The target is an XRE family transcriptional regulator from Bacillota, or possibly one domain of it. Its binding site spans helices and adjoining loops, where several positively charged side chains lie among polar and hydrophobic ones.

Target sequence: MIENRIKILRAERDWRQLDLAEHVGISRQAVISIGKYKYTPSLELVFNIAKAFNVSINEVFVPEEDESK

The starting binder is a helical miniprotein of 92 residues: SKAARERRIRNALFDAVATGIYEALVLAEENAGNPEARKIKKEIEAVDKELDKLYAKGTIASIKKLKKKLAAVQAKLLKAVGVSPEEFFKNQ

Predicted complex (target, then binder):
Amino acid sequence: MIENRIKILRAERDWRQLDLAEHVGISRQAVISIGKYKYTPSLELVFNIAKAFNVSINEVFVPEEDESK
Amino acid sequence: SKAARERRIRNALFDAVATGIYEALVLAEENAGNPEARKIKKEIEAVDKELDKLYAKGTIASIKKLKKKLAAVQAKLLKAVGVSPEEFFKNQ
């Protein structure tokens, strides 16, 4: 449904799933489930993920063509 | 660089094992009425603890060894709950 760039943003920072989980304060399993689109994160979680990457929400949760810088 | 590539391979392999553990735990929980699945769930959880120990100092070799151990536990689970490996692995 809505794509996310979490895997790309992690790769740019040499982060594993667990690294993002620790920065956000969620479980590794929650990170995996978001990446497999089994779980739509809450608005609060969306902001915390964007903050962990130090990017805007639109850079994390965008169609690949439209909201890129 | 060669070091940067090896680090990316190590990280990808670590995450592949973590994802495989997650998928196996989901299947085991979906089959929690099966006593054998509940027993195997504990084996999967032990593999997860082993992965945690590899987080800081795991090498490609050590993570590959754990991946093989996970594969054996996954095979036991699939047999116990009657799920084909083809079906299970196509979502990974």
């Amino acid at each position: 449904m809505i794509e996310n760039r979490i895997k790309i943003l992690r790769a740019e920072r040499d982060w594993r799933q667990l690294d993002l989980a620790e920065h956000v304060g969620i479980s590794r399993q929650a990170v995996i489930s978001i990446g497999k689109y089994k779980y739509t994160p809450s608005l609060e979680l969306v902001f915390n993920i964007a903050k962990a990457f130090n990017v805007s929400i639109n850079e994390v949760f965008v169609p690949e063509e439209d909201e890129s810088k | 660089s060669k070091a940067a590539r090896e680090r990316r391979i190590r990280n990808a392999l670590f995450d592949a094992v973590a994802t495989g553990i997650y998928e196996a735990l989901v299947l085991a929980e979906e089959n929690a009425g099966n006593p054998e699945a509940r027993k195997i769930k504990k084996e999967i959880e032990a593999v997860d603890k082993e992965l945690d120990k590899l987080y800081a100092k795991g090498t490609i070799a050590s993570i590959k060894k754990l991946k093989k151990k996970l594969a054996a536990v996954q095979a036991k689970l699939l047999k116990a709950v009657g799920v084909s490996p083809e079906e299970f692995f196509k979502n990974q």

The binder faces the site mainly with its first two helices. Each variant makes one or two swaps in the parent sequence, meaning the best design so far. All structures and binding changes here are computed predictions, not measurements.

When F14L is modeled, the complex with the target is greatly stabilized. In helix 1, the binder's F14 rests against target R16, whereas the smaller leucine only grazes it. Binder Y55 also loses its hydrogen bond and packing with target D19. Lost contacts do not readily explain a gain, though removing the ring may ease crowding around R16. F14L enters the parent sequence.

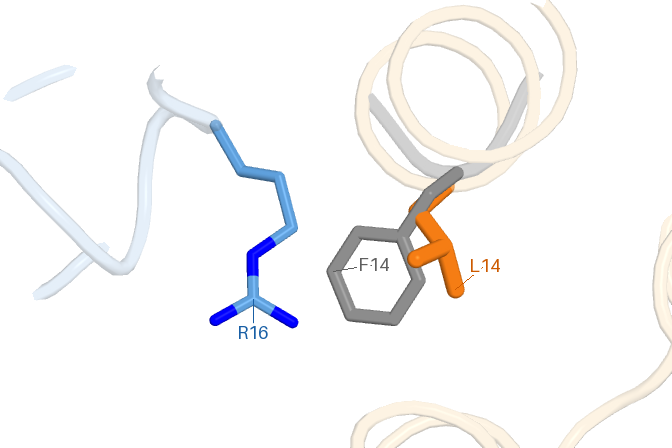
Binder swap F14L beside target R16, with the old side chain gray, the new one orange and the target blue. Here and below, any dashes link polar atoms that lie close in one sampled model; some don't hold up in repeat predictions, and the text doesn't count them.

The variant pairing Y22I with Y55L gives a large loss in predicted affinity. In the parent sequence, Y22 of helix 1 lies across target Q29, I32 and S33, while Y55 of helix 2 meets target R16 and L18. With both rings replaced, the binder cannot be placed reliably. Smaller aliphatic groups may cover these surfaces poorly, but the two effects cannot be separated.

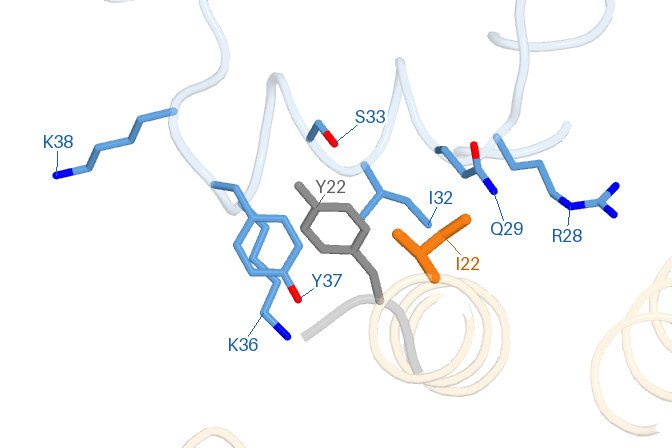
Binder swap Y22I, with target residues including Q29, I32, S33 and K36.

With N11D and E23K, both in helix 1, the predicted association seems to deteriorate sharply, and no dependable binding mode remains. Binder N11 normally hydrogen-bonds to the backbone of target D14, and binder E23 forms a salt bridge with target K36. Aspartate lacks the amide's hydrogen-bond donor, and lysine would repel K36, so either swap could be responsible.

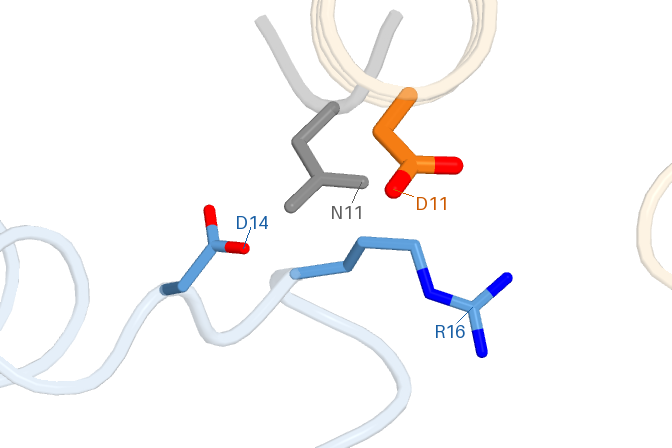
Binder swap N11D near target D14 and R16.

When Y55Q and F88R are modeled together, the complex is strongly destabilized. Binder Q55 keeps the backbone hydrogen bond to target R16 and the contact with target L18, but trades packing against R16 for another hydrogen bond. Binder L14 settles against R16, and binder N91 loses its backbone bond to target K36. Position 88, in helix 4, makes no lasting target contact with either side chain, so any effect there is probably indirect.

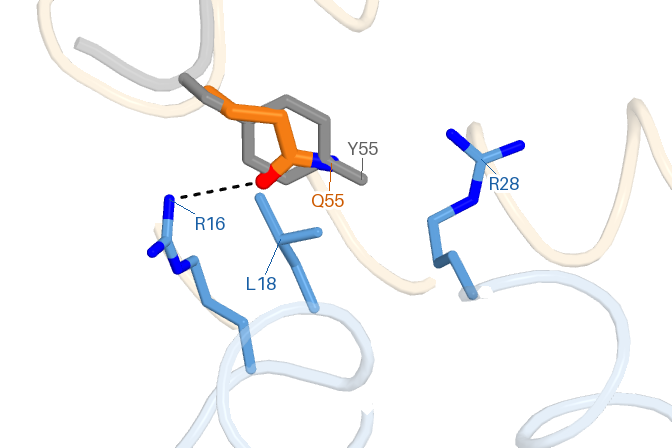
Binder swap Y55Q among target R16, L18 and R28.

Variant Q92V brings a loss in predicted affinity. The binder's last residue only brushes target K36, whether it is glutamine or valine, and binder T19 gains a contact with target I32. These small differences do not account for the loss.

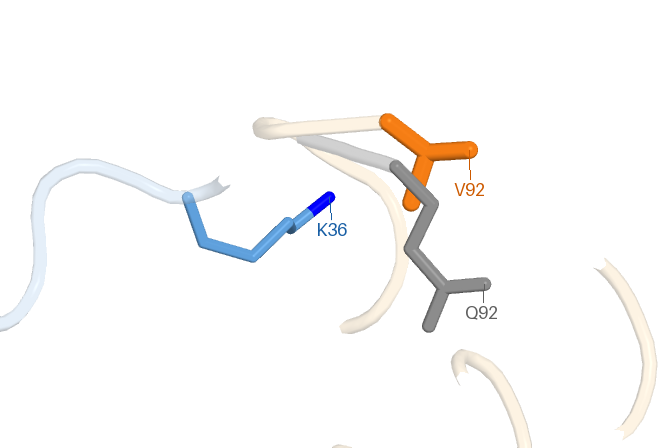
Binder swap Q92V beside target K36.

With E23D, the modeled association seems to hold. The shorter acid keeps the salt bridge to target K36, and both it and binder Y22 now lie against that lysine. A flexible lysine can presumably reach a carboxylate at either length. The parent sequence retains E23.

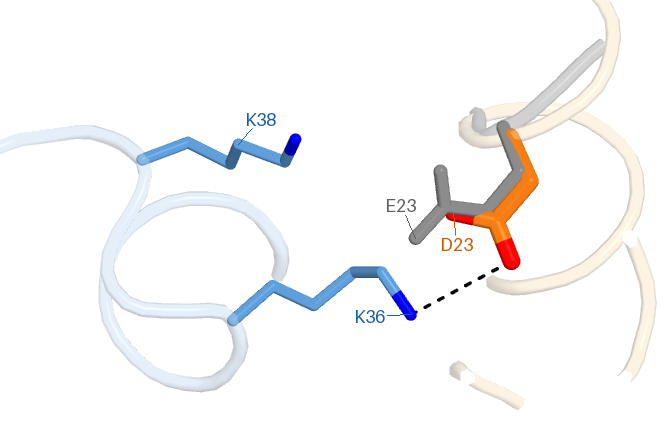
Binder swap E23D with target K36 and K38.

When R8N and T19G are modeled, the complex is severely destabilized and its geometry becomes uncertain. Binder R8 scarcely reaches target D14, whereas binder T19 hydrogen-bonds to target Q17. Glycine removes the hydroxyl and may also loosen helix 1, although a contribution from R8N cannot be excluded.

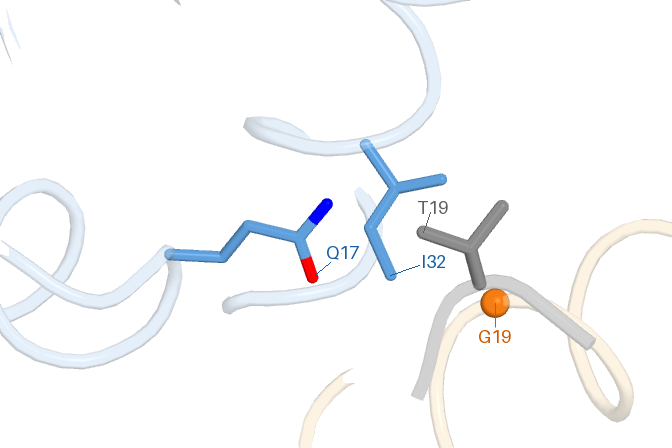
Binder swap T19G near target Q17 and I32.

Variant A18S leaves predicted affinity about level. In helix 1, serine preserves alanine's contact with target R28 and adds hydrogen bonds to target Q17 and R28. The new bonds may only repay the cost of drawing a hydroxyl out of water. The swap is not kept.

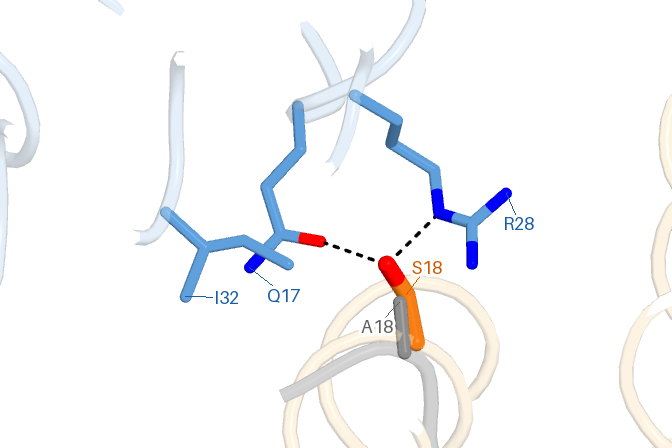
Binder swap A18S among target Q17, R28 and I32.

With E23D and D52W, the predicted association seems to improve. Binder D23 maintains the salt bridge to target K36, and binder Y22 gains contact with that lysine. In helix 2, position 52 gives up a salt bridge with target R28 and lays its new indole ring against target L18, while binder Y55 gains a hydrogen bond to R28. Since E23D alone changes little, the gain probably comes from tryptophan covering the hydrophobic leucine. Both swaps join F14L in the parent sequence.

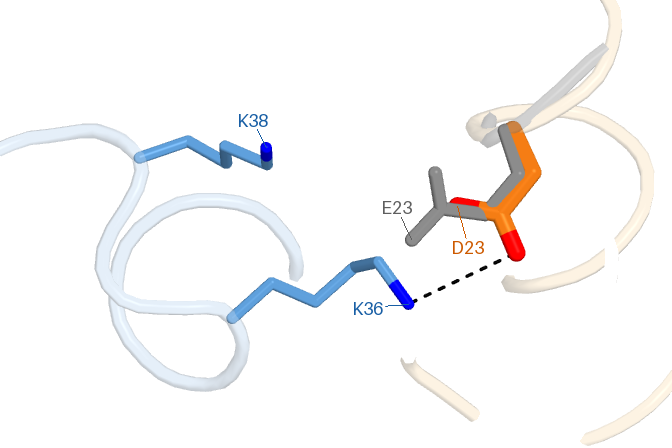
Binder swap E23D, from the pair with D52W, beside target K36 and K38.

When R8N and T19L are modeled, the complex is greatly destabilized, with no reliable arrangement of the two chains. Leucine suits a helix far better than glycine does, yet it too lacks threonine's hydroxyl for bonding to target Q17. That missing bond is a plausible common cause, but both variants also carry R8N.

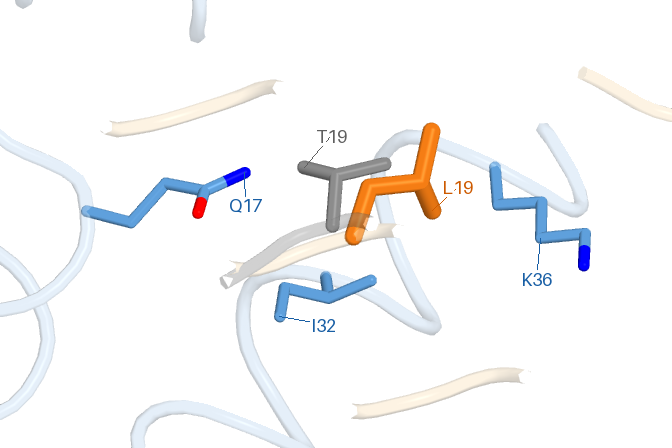
Binder swap T19L with target Q17, I32 and K36.

Variant N11T shows a loss in predicted affinity. Threonine still leans on target R16 but does not reproduce asparagine's hydrogen bond to the backbone of target D14. The salt bridge from binder R7 to D14 also disappears. The shorter reach of threonine's polar group may leave this end of helix 1 less well anchored.

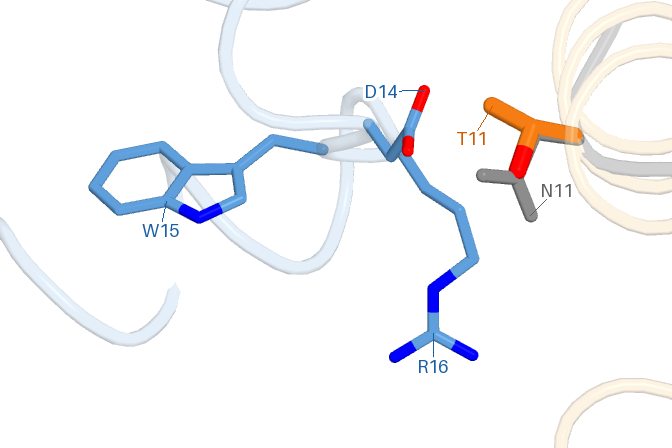
Binder swap N11T beside target D14, W15 and R16.

With D15L, the computed association seems to deteriorate drastically, and the binder has no well-defined placement. Its D15, in helix 1, normally forms a salt bridge with target R10, fits against target R16 and Q17, and hydrogen-bonds to the Q17 backbone. Leucine is similarly branched but can supply neither polar interaction, which suggests that the carboxylate is what matters.

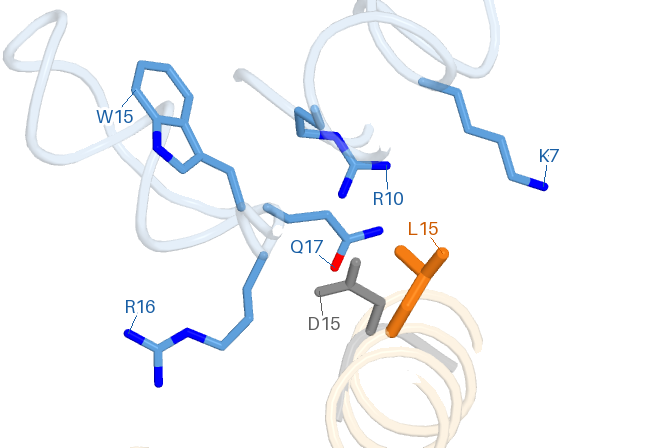
Binder swap D15L laid onto the parent sequence's pose, near target R10, R16 and Q17.

When T19I is modeled, the complex is destabilized. Isoleucine keeps threonine's beta branching and makes a hydrophobic contact with target I32, but the hydrogen bond to target Q17 is gone, as is the one from binder Y55 to target R28. This single swap gives more direct evidence that a hydroxyl serves position 19 better than added hydrophobic bulk.

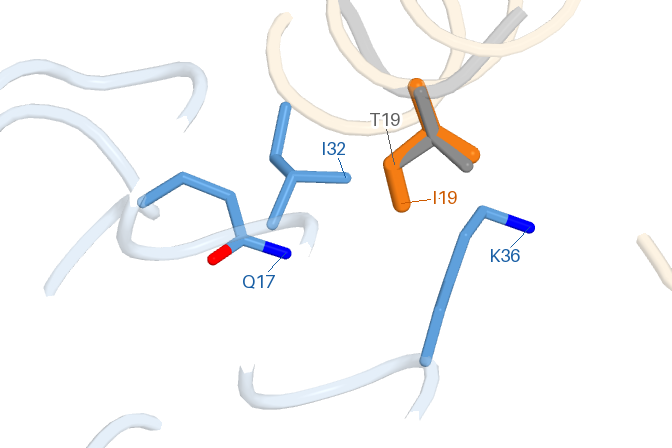
Binder swap T19I among target Q17, I32 and K36.

Variant R7K yields approximate parity in predicted affinity. Near the start of helix 1, arginine forms a salt bridge with target D14, which lysine hardly touches. This peripheral ion pair seems to add little, perhaps because water competes for both charges. R7 stays in the parent sequence.

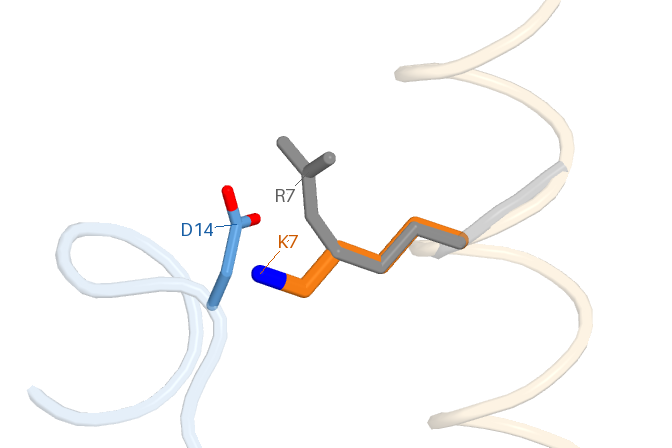
Binder swap R7K beside target D14.

With D15G and T19M, the predicted association seems to weaken greatly, leaving no trustworthy bound structure. The swaps remove both the carboxylate that engages target R10 and the Q17 backbone and the hydroxyl that bonds to target Q17. Their separate shares are unknown, but the result agrees with the single swaps at these positions.

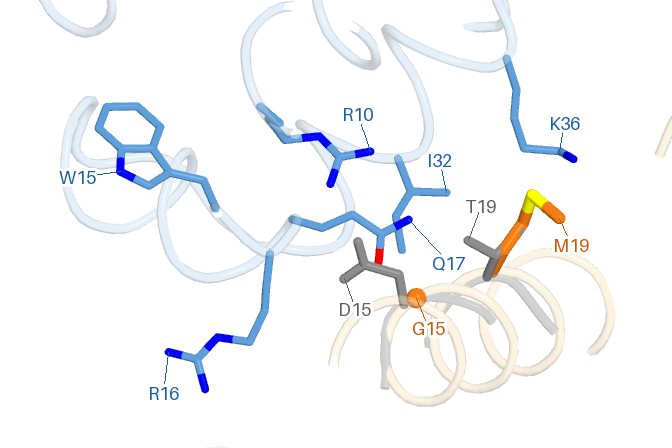
Binder swaps D15G and T19M laid onto the parent sequence's pose, near target R10, R16, Q17 and I32.

When Y55Q is modeled alone, the complex is strongly destabilized. Glutamine still touches target L18 and forms hydrogen bonds with target R16, against which binder L14 now rests. However, tyrosine's packing against R16 and its hydrogen bond to target R28 are lost. As in the variant with F88R, new polar bonding appears to be a poor substitute for the broad aromatic ring.

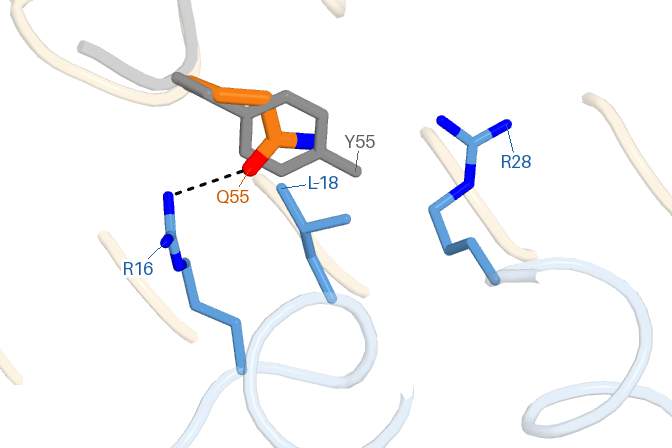
Binder swap Y55Q with target R16, L18 and R28.

Variant D48E produces a large loss in predicted affinity. In helix 2, binder D48 forms a salt bridge with target R28, but with glutamate the binder's position becomes uncertain. The charge is unchanged, so the extra methylene group may misplace the carboxylate. Acid length thus seems to matter much more here than at position 23.

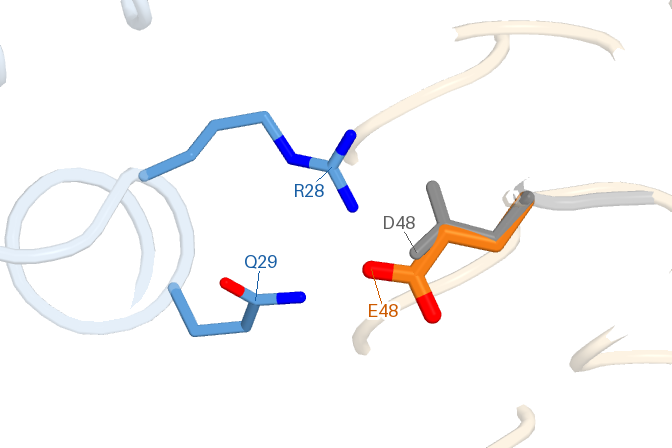
Binder swap D48E laid onto the parent sequence's pose, beside target R28 and Q29.

With L14Y and D23E, the modeled association seems to deteriorate steeply. Binder Y14 presses against target R16, while E23 keeps the salt bridge to target K36 and packs against it in place of binder Y22. Binder Y55 switches its hydrogen bond from target R28 to target D19, its partner when position 14 is phenylalanine. Because the two acids at position 23 behave alike in the earlier comparison, the returning ring is the likelier cause, although it is not tested alone.

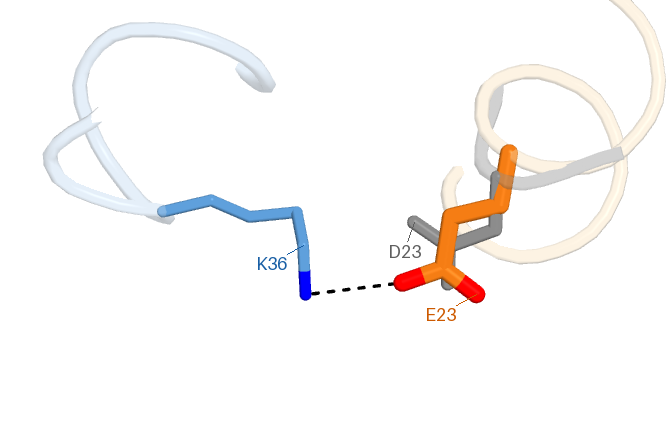
Binder swap D23E beside target K36.

The best design overall carries F14L, E23D and D52W. It has a confidently modeled interface and is predicted to bind far better than the starting binder.

Final sequence: SKAARERRIRNALLDAVATGIYDALVLAEENAGNPEARKIKKEIEAVDKELWKLYAKGTIASIKKLKKKLAAVQAKLLKAVGVSPEEFFKNQ

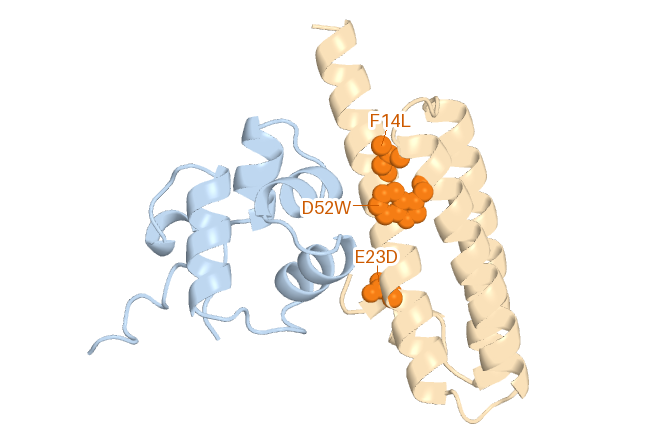
The final complex, with the target pale blue, the binder pale orange and the side chains changed by F14L, E23D and D52W as orange spheres.

For this target, the predictions favor precise polar contacts along binder helix 1: aspartate at 15 for target R10 and the Q17 backbone, threonine at 19 for target Q17, and asparagine at 11 for the backbone of target D14. Farther along, they support an acid of either length at 23 for target K36 and tyrosine at 22 over target Q29, I32, S33 and K36, although the need for that charge and that ring rests on paired swaps. On helix 2, they favor the short acid aspartate at 48 for target R28, tryptophan at 52 over target L18, and tyrosine at 55 among target R16, L18 and R28.

Binder position 14 is expected to do better with leucine than with an aromatic ring, while lysine at 7 and serine at 18 are tolerated. The predictions argue against hydrophobic replacements at 15 and 19, threonine at 11, a longer acid at 48, glutamine at 55 and valine at 92. Across this positively charged site, they favor side chains whose reach and shape fit the local surface, since a matching charge or an extra hydrogen bond does not by itself ensure better modeled binding.